Q: What is the target?

A: A sialidase family protein from Bacteroides, possibly just one domain of it.

Target sequence: RQGGINVDDQEAGEAIQGEGAQPILAIQPSILKHKDGRLQVLCRTRNAKIATSWSSDNGETWSKVTLSNVPNNNSGTDAVTMSDGRHILIYNHFSTLPGTPKGPRTPLCIAISEDGINWKPILTLEDSPISQYSYPSIIQGKDGKLHAIYTWRRQRIKYTEIDLSKFK

Q: Where is the site, and what is the starting binder?

A: The site is mostly loops, with a few strand residues. The binder is an antibody Fv, numbered sequentially along each chain. All structures and effects on binding here are computed predictions, not measurements.

Starting sequences: VH: EVQLQQSGPELVKPGASVKMSCKASGYTFTDFSFNWVKQSHGKSLEWIGRIGLKDGFIFYNQKFKGKATLTVDKSSRTAHMELRSLTSADSALYFCVRLTLDGVILKEYWGQGTTVTVSS VL: DILLTQSPAILSVSPGERVSFSCRASQSVFKFLHWYQQRTNGSPRLVIKYADMLESGIPSRFSGSGSGTDFTLSINSVESEDIADYYCQQWVEVPLTFGGGTKLEIK

Each candidate is compared with the baseline, the best design so far.

Q: What does threonine in place of heavy-chain Ile58 do?

A: It is expected to reduce affinity sharply. This CDR-H2 residue hydrogen-bonds to target Gln22 through its backbone, and the mutant cannot be placed reliably. Threonine has the same backbone, so that contact does not explain the loss.

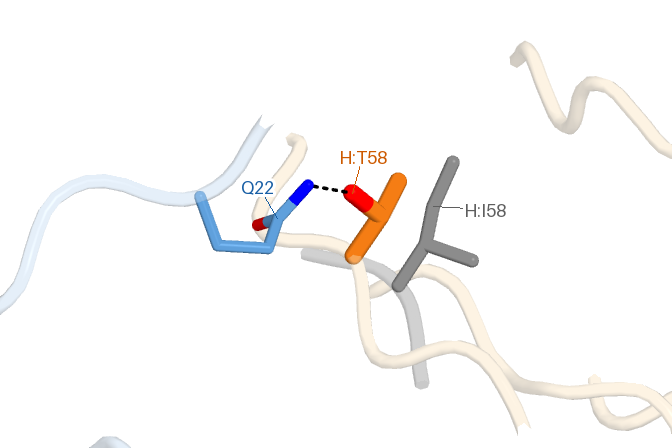
Threonine in place of heavy-chain Ile58 near target Gln22, with the old side chain gray, the new orange and target residues blue. Here and below, any dashes link polar atoms that lie close in one sampled model; only those that persist from model to model count as bonds in the text.

Q: And tyrosine in place of heavy-chain Phe59, next door?

A: This is expected to enhance affinity, and becomes the baseline. The ring keeps target Asn47 and Ala48 but leaves Pro98. Hydrogen bonds appear from heavy-chain Arg50 to the target's Leu97 backbone, and from the light-chain Trp91 backbone to target Thr96, suggesting an indirect benefit.

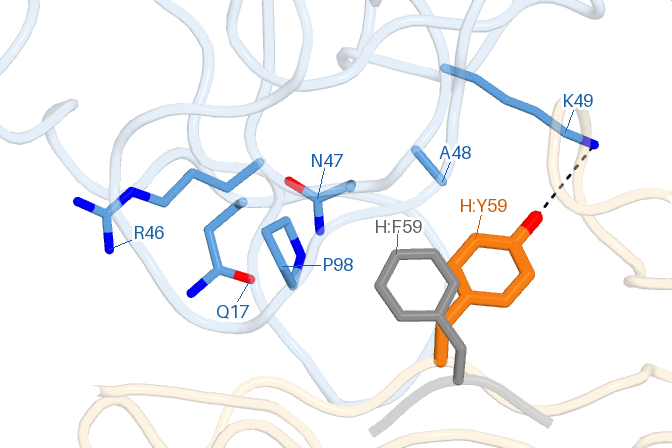
Tyrosine in place of heavy-chain Phe59, with target Asn47, Ala48 and Pro98.

Q: What about proline in place of heavy-chain Ile105, proline in place of light-chain Phe32 and isoleucine in place of light-chain Val92?

A: Together they are expected to reduce affinity greatly, leaving no dependable pose. In the baseline, Ile105 touches target Ile130, Phe32 covers target Phe94, Thr106, Pro107 and Pro129, and Val92 meets target His93 through Ser95. Losing the ring or stiffening loops with proline could hurt, but no mutation is isolated.

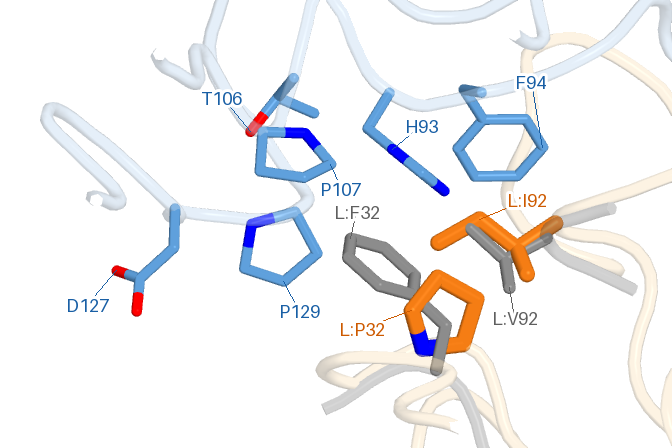
Isoleucine in place of light-chain Val92 and proline in place of light-chain Phe32, with target Phe94, Pro107 and Pro129.

Q: How does tyrosine in place of light-chain Phe30, in CDR-L1, fare?

A: It is expected to reduce affinity. Both rings rest against target His93, Pro107, Cys109 and Thr124, so the contacts offer no explanation.

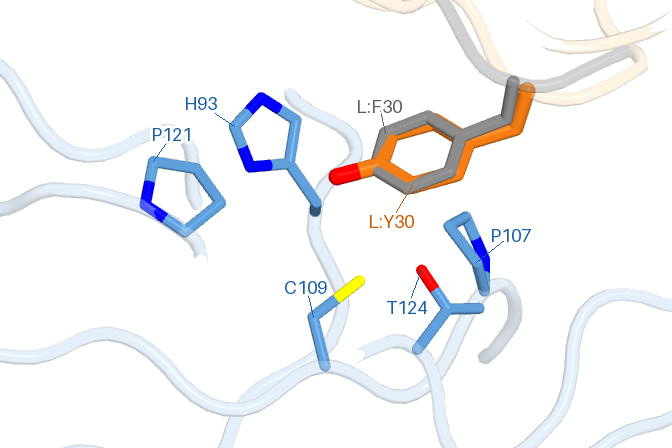
Tyrosine in place of light-chain Phe30, with target His93, Pro107, Cys109 and Thr124.

Q: What about threonine in place of heavy-chain Ile58, now beside Tyr59?

A: Again the mutation is expected to reduce affinity sharply. The baseline's backbone bond to target Gln22 gives way to an uncertain pose. Perhaps isoleucine's hydrophobic bulk supports CDR-H2 itself.

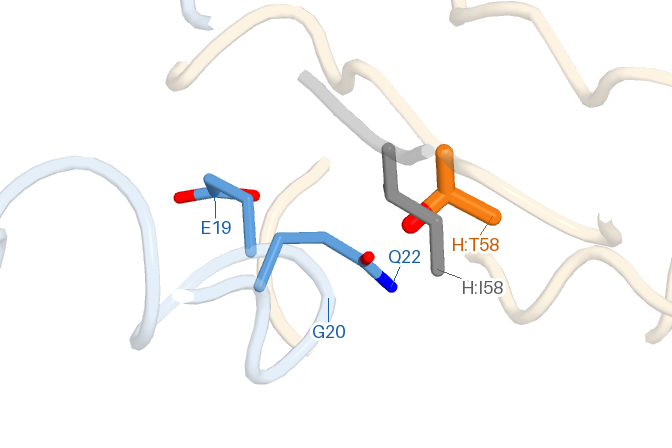
Threonine in place of heavy-chain Ile58, with target Glu19, Gly20 and Gln22.

Q: And threonine in place of light-chain Phe30?

A: It is expected to reduce affinity severely, with no trustworthy pose. A short, polar side chain probably cannot span target His93, Pro107, Cys109 and Thr124 as the ring does.

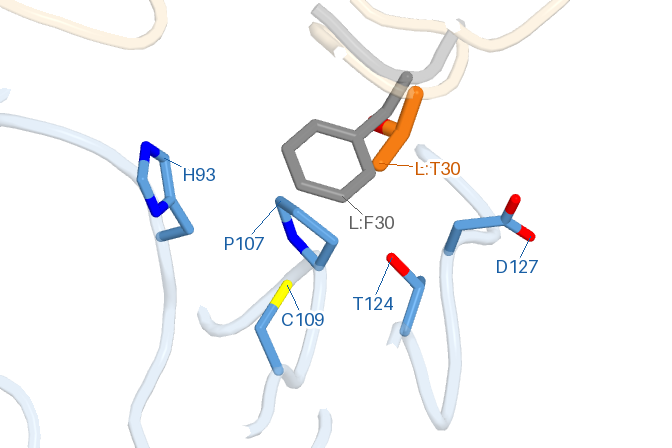
Threonine in place of light-chain Phe30, with target His93, Pro107, Cys109 and Thr124.

Q: What about threonine in place of heavy-chain Leu99, tyrosine in place of light-chain Phe30 and isoleucine in place of light-chain Glu93?

A: This candidate is expected to enhance affinity, and all three mutations enter the baseline. In CDR-H3, leucine only grazes the target, whereas threonine hydrogen-bonds to its Pro98 backbone. Tyr30 keeps target Pro107 and Thr124 but leaves His93 and Cys109. Ile93, in CDR-L3, gives up hydrogen bonds to target His93 and Ser95 while still touching Pro71 and His93. Tyr30 alone was unfavorable, so its partners may compensate or change its setting.

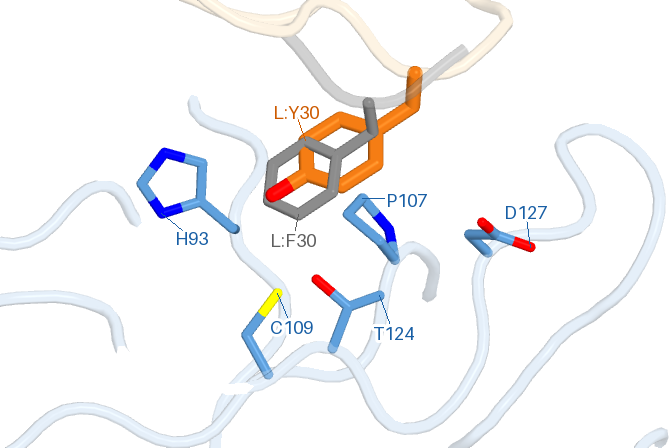
Tyrosine in place of light-chain Phe30, with target Pro107, Thr124 and Asp127.

Q: What follows from serine in place of light-chain Val92?

A: Affinity is expected to stay about level, so valine remains. Serine keeps the contact with target Phe94 and the backbone bonds to Ser95 and Thr96, adding a backbone pairing with Thr96. Much of this position's hold seems to come from its main chain.

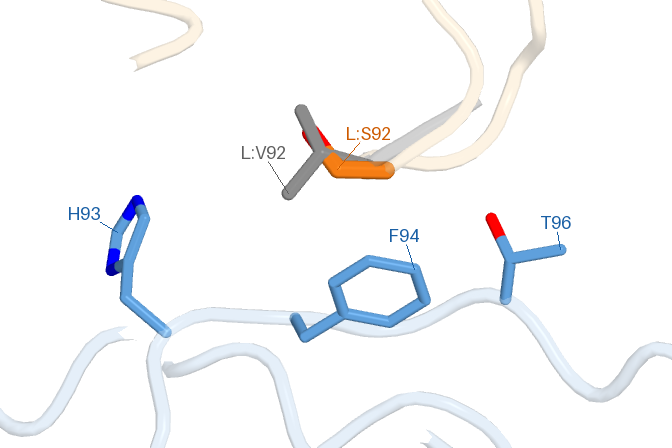
Serine in place of light-chain Val92, with target His93, Phe94 and Thr96.

Q: And tyrosine in place of heavy-chain Phe32, in CDR-H1?

A: Little change is predicted, and the baseline stands. Phenylalanine brushes target Thr100 and tyrosine brushes Pro98 and Gly99, so probably neither contributes much.

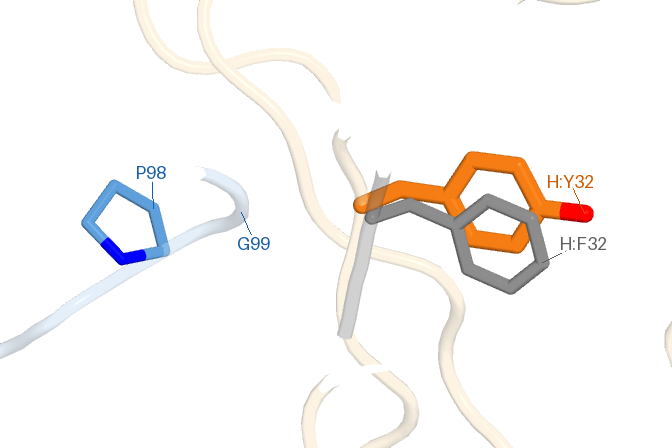
Tyrosine in place of heavy-chain Phe32, with target Pro98 and Gly99.

Q: In the light chain, what about proline in place of Trp91, serine in place of Val92 and valine in place of Ile93?

A: The set is expected to leave affinity much the same, and is not kept. Proline loses most of tryptophan's contact with target Phe94, Thr96 and Pro98. Ser92 still bonds to target Ser95, while Val93 keeps target Pro71 but loses His93. New contacts may compensate: heavy-chain Asp31 meets target Gly99, and heavy-chain Ser33 pairs backbones with target Pro98.

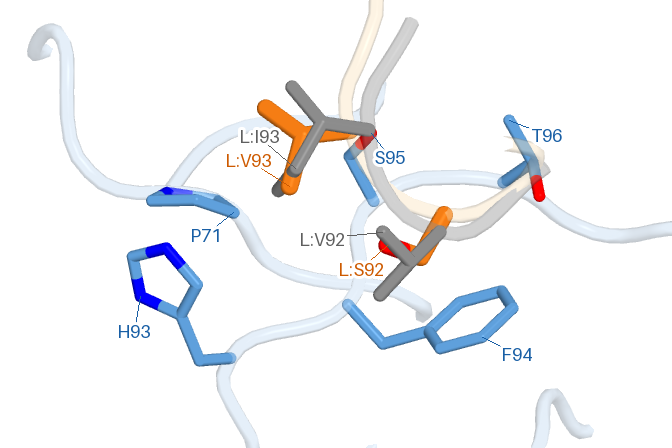
Serine in place of light-chain Val92 and valine in place of light-chain Ile93, with target Pro71, Phe94 and Ser95.

Q: How about phenylalanine in place of heavy-chain Leu101?

A: This CDR-H3 mutation is expected to reduce affinity. Both side chains lie against target Pro98 and Pro104. A rigid ring may fit less comfortably than leucine, though the contacts do not show why.

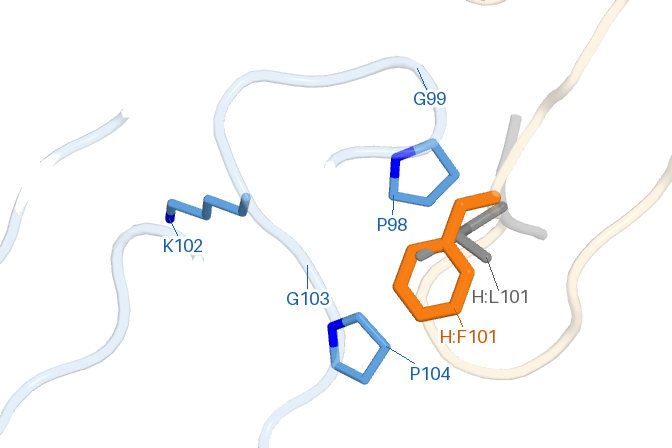
Phenylalanine in place of heavy-chain Leu101, with target Pro98 and Pro104.

Q: And alanine in place of heavy-chain Ser33?

A: Predicted affinity hardly moves, so serine stays. Its hydrogen bond to the target's Pro98 backbone disappears, while heavy-chain Thr99 gains packing against that proline. The bond looks dispensable.

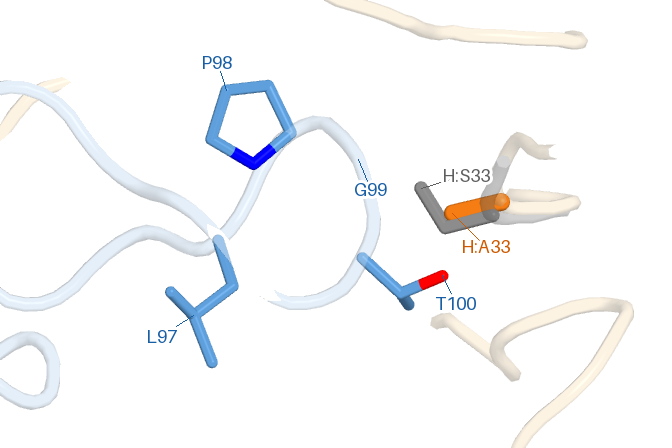
Alanine in place of heavy-chain Ser33, with target Pro98 and Gly99.

Q: What about serine in place of heavy-chain Asp31, leucine in place of heavy-chain Val104 and phenylalanine in place of light-chain Tyr50?

A: The combination is expected to reduce affinity substantially. Yet Ser31 gains a bond to the target's Gly99 backbone, Leu104 adds target Pro104 and Ser131 to Ile130 and Gln132, and Phe50 stays on target Pro129. Elsewhere, heavy-chain Ile105 loses target Ile130 and light-chain Leu96 loses target Thr96. The contacts single out no cause.

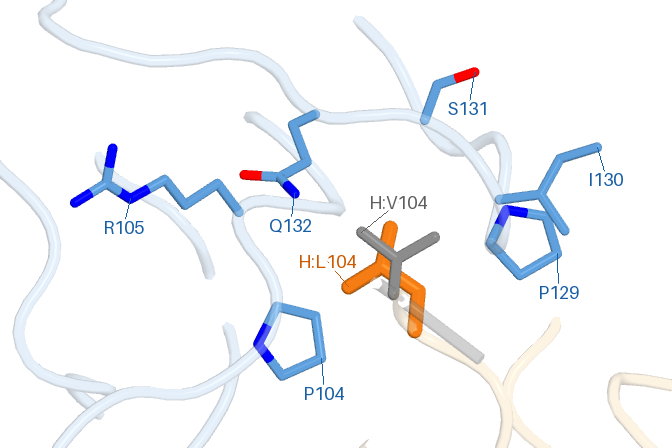
Leucine in place of heavy-chain Val104, with target Pro104, Ile130, Ser131 and Gln132.

Q: What does tyrosine in place of heavy-chain Phe57 do?

A: It is expected to be roughly neutral for affinity, and is left out. The ring keeps target Gln22 and Arg46, trading Leu25 for packing and a hydrogen bond with Asn47, apparently an even exchange.

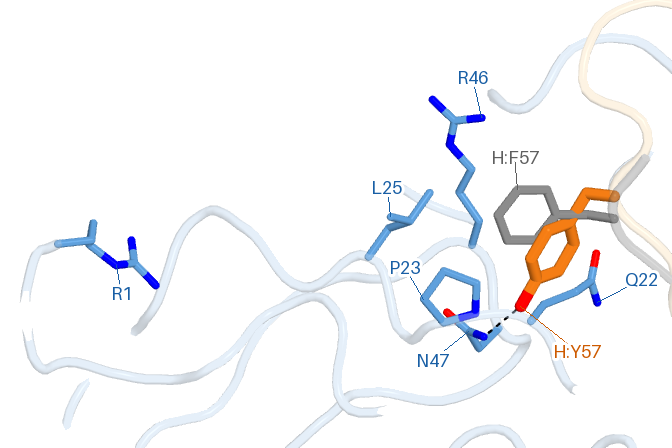
Tyrosine in place of heavy-chain Phe57, with target Gln22, Leu25, Arg46 and Asn47.

Q: And threonine in place of heavy-chain Val104, methionine in place of light-chain Phe32 and phenylalanine in place of light-chain Tyr50?

A: These are expected to reduce affinity by a wide margin. The pose shifts: Met32 loses target Pro107 and Pro129, Thr104 trades target Gln132 for Pro129, and light-chain Trp91 leaves target Phe94 and Pro98. Phe50 still touches target Pro129. Prolines pack well against aromatic faces, so losing the Phe32 ring is a plausible but unproven cause.

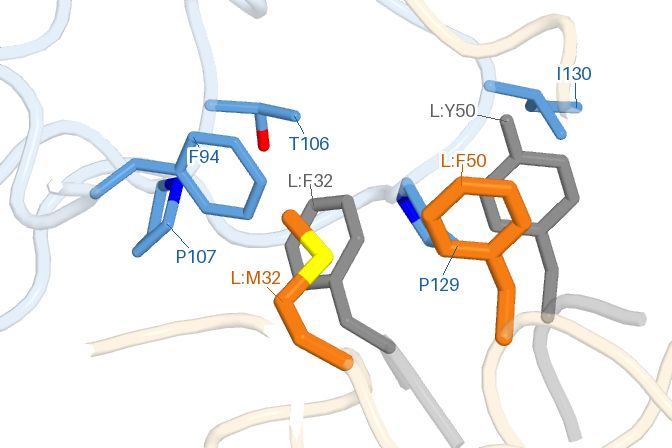
Methionine in place of light-chain Phe32 and phenylalanine in place of light-chain Tyr50, with target Phe94, Pro107 and Pro129.

Q: What about leucine in place of light-chain Val92?

A: It is expected to enhance affinity, giving a new baseline. Leucine retains target Phe94 and the backbone bonds to Ser95 and Thr96, and also reaches His93. Light-chain Tyr30 now hydrogen-bonds to target Thr124 and touches Asp127. Extra reach may be what valine and serine lack.

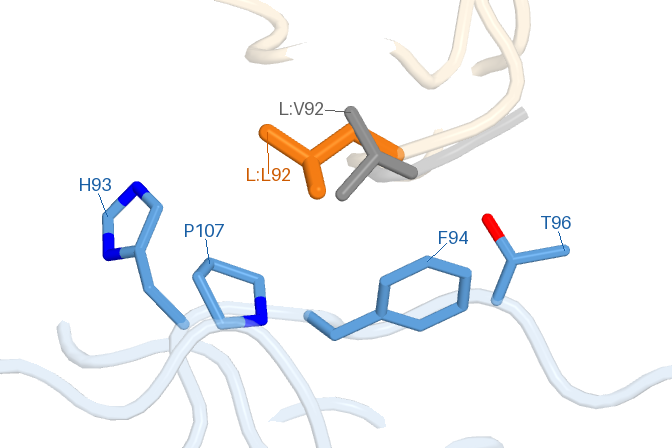
Leucine in place of light-chain Val92, with target His93, Phe94 and Thr96.

Q: And glutamine in place of heavy-chain Asp31?

A: No real change in affinity is expected, and aspartate stays. Both touch target Thr100, so the charge seems unimportant.

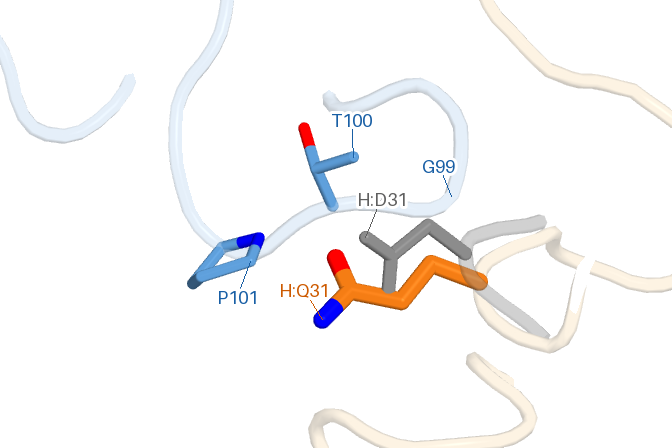
Glutamine in place of heavy-chain Asp31, with target Gly99, Thr100 and Pro101.

Q: Which design comes out best?

A: The one with heavy-chain Tyr59 and Thr99 and light-chain Tyr30, Leu92 and Ile93. It is expected to enhance affinity greatly over the start, and its interface is confidently modelled.

Final sequences: VH: EVQLQQSGPELVKPGASVKMSCKASGYTFTDFSFNWVKQSHGKSLEWIGRIGLKDGFIYYNQKFKGKATLTVDKSSRTAHMELRSLTSADSALYFCVRTTLDGVILKEYWGQGTTVTVSS VL: DILLTQSPAILSVSPGERVSFSCRASQSVYKFLHWYQQRTNGSPRLVIKYADMLESGIPSRFSGSGSGTDFTLSINSVESEDIADYYCQQWLIVPLTFGGGTKLEIK

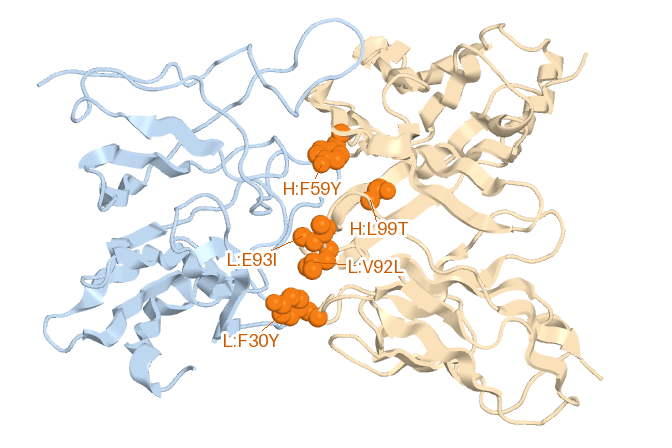
The final complex, with the target pale blue, the binder pale orange and side chains that differ from the start as orange spheres.

Q: What does this target want from a binder?

A: The predictions favor hydrophobic and aromatic packing on its proline-rich loops, with backbone hydrogen bonds to its Ser95, Thr96 and Gln22.

In the light chain, they favor a ring at position 30 against target Pro107 and Thr124, and leucine at 92 against target His93 and Phe94. Phe32 and Tyr50, both on target Pro129, look best retained, although they change only in combinations. Trp91 packs broadly but can be replaced within one set.

In the heavy chain, they favor Ile58, tyrosine at 59 by target Ala48, and leucine at 101 on target Pro98 and Pro104, with Val104 retained by target Ile130. Heavy-chain Thr99 and light-chain Ile93 are supported only together with light-chain Tyr30. Heavy-chain positions 31, 32, 33 and 57 tolerate the modest changes tried.

The predictions argue against threonine at heavy-chain 58 or light-chain 30, phenylalanine at heavy-chain 101, and assuming that extra contacts mean tighter binding.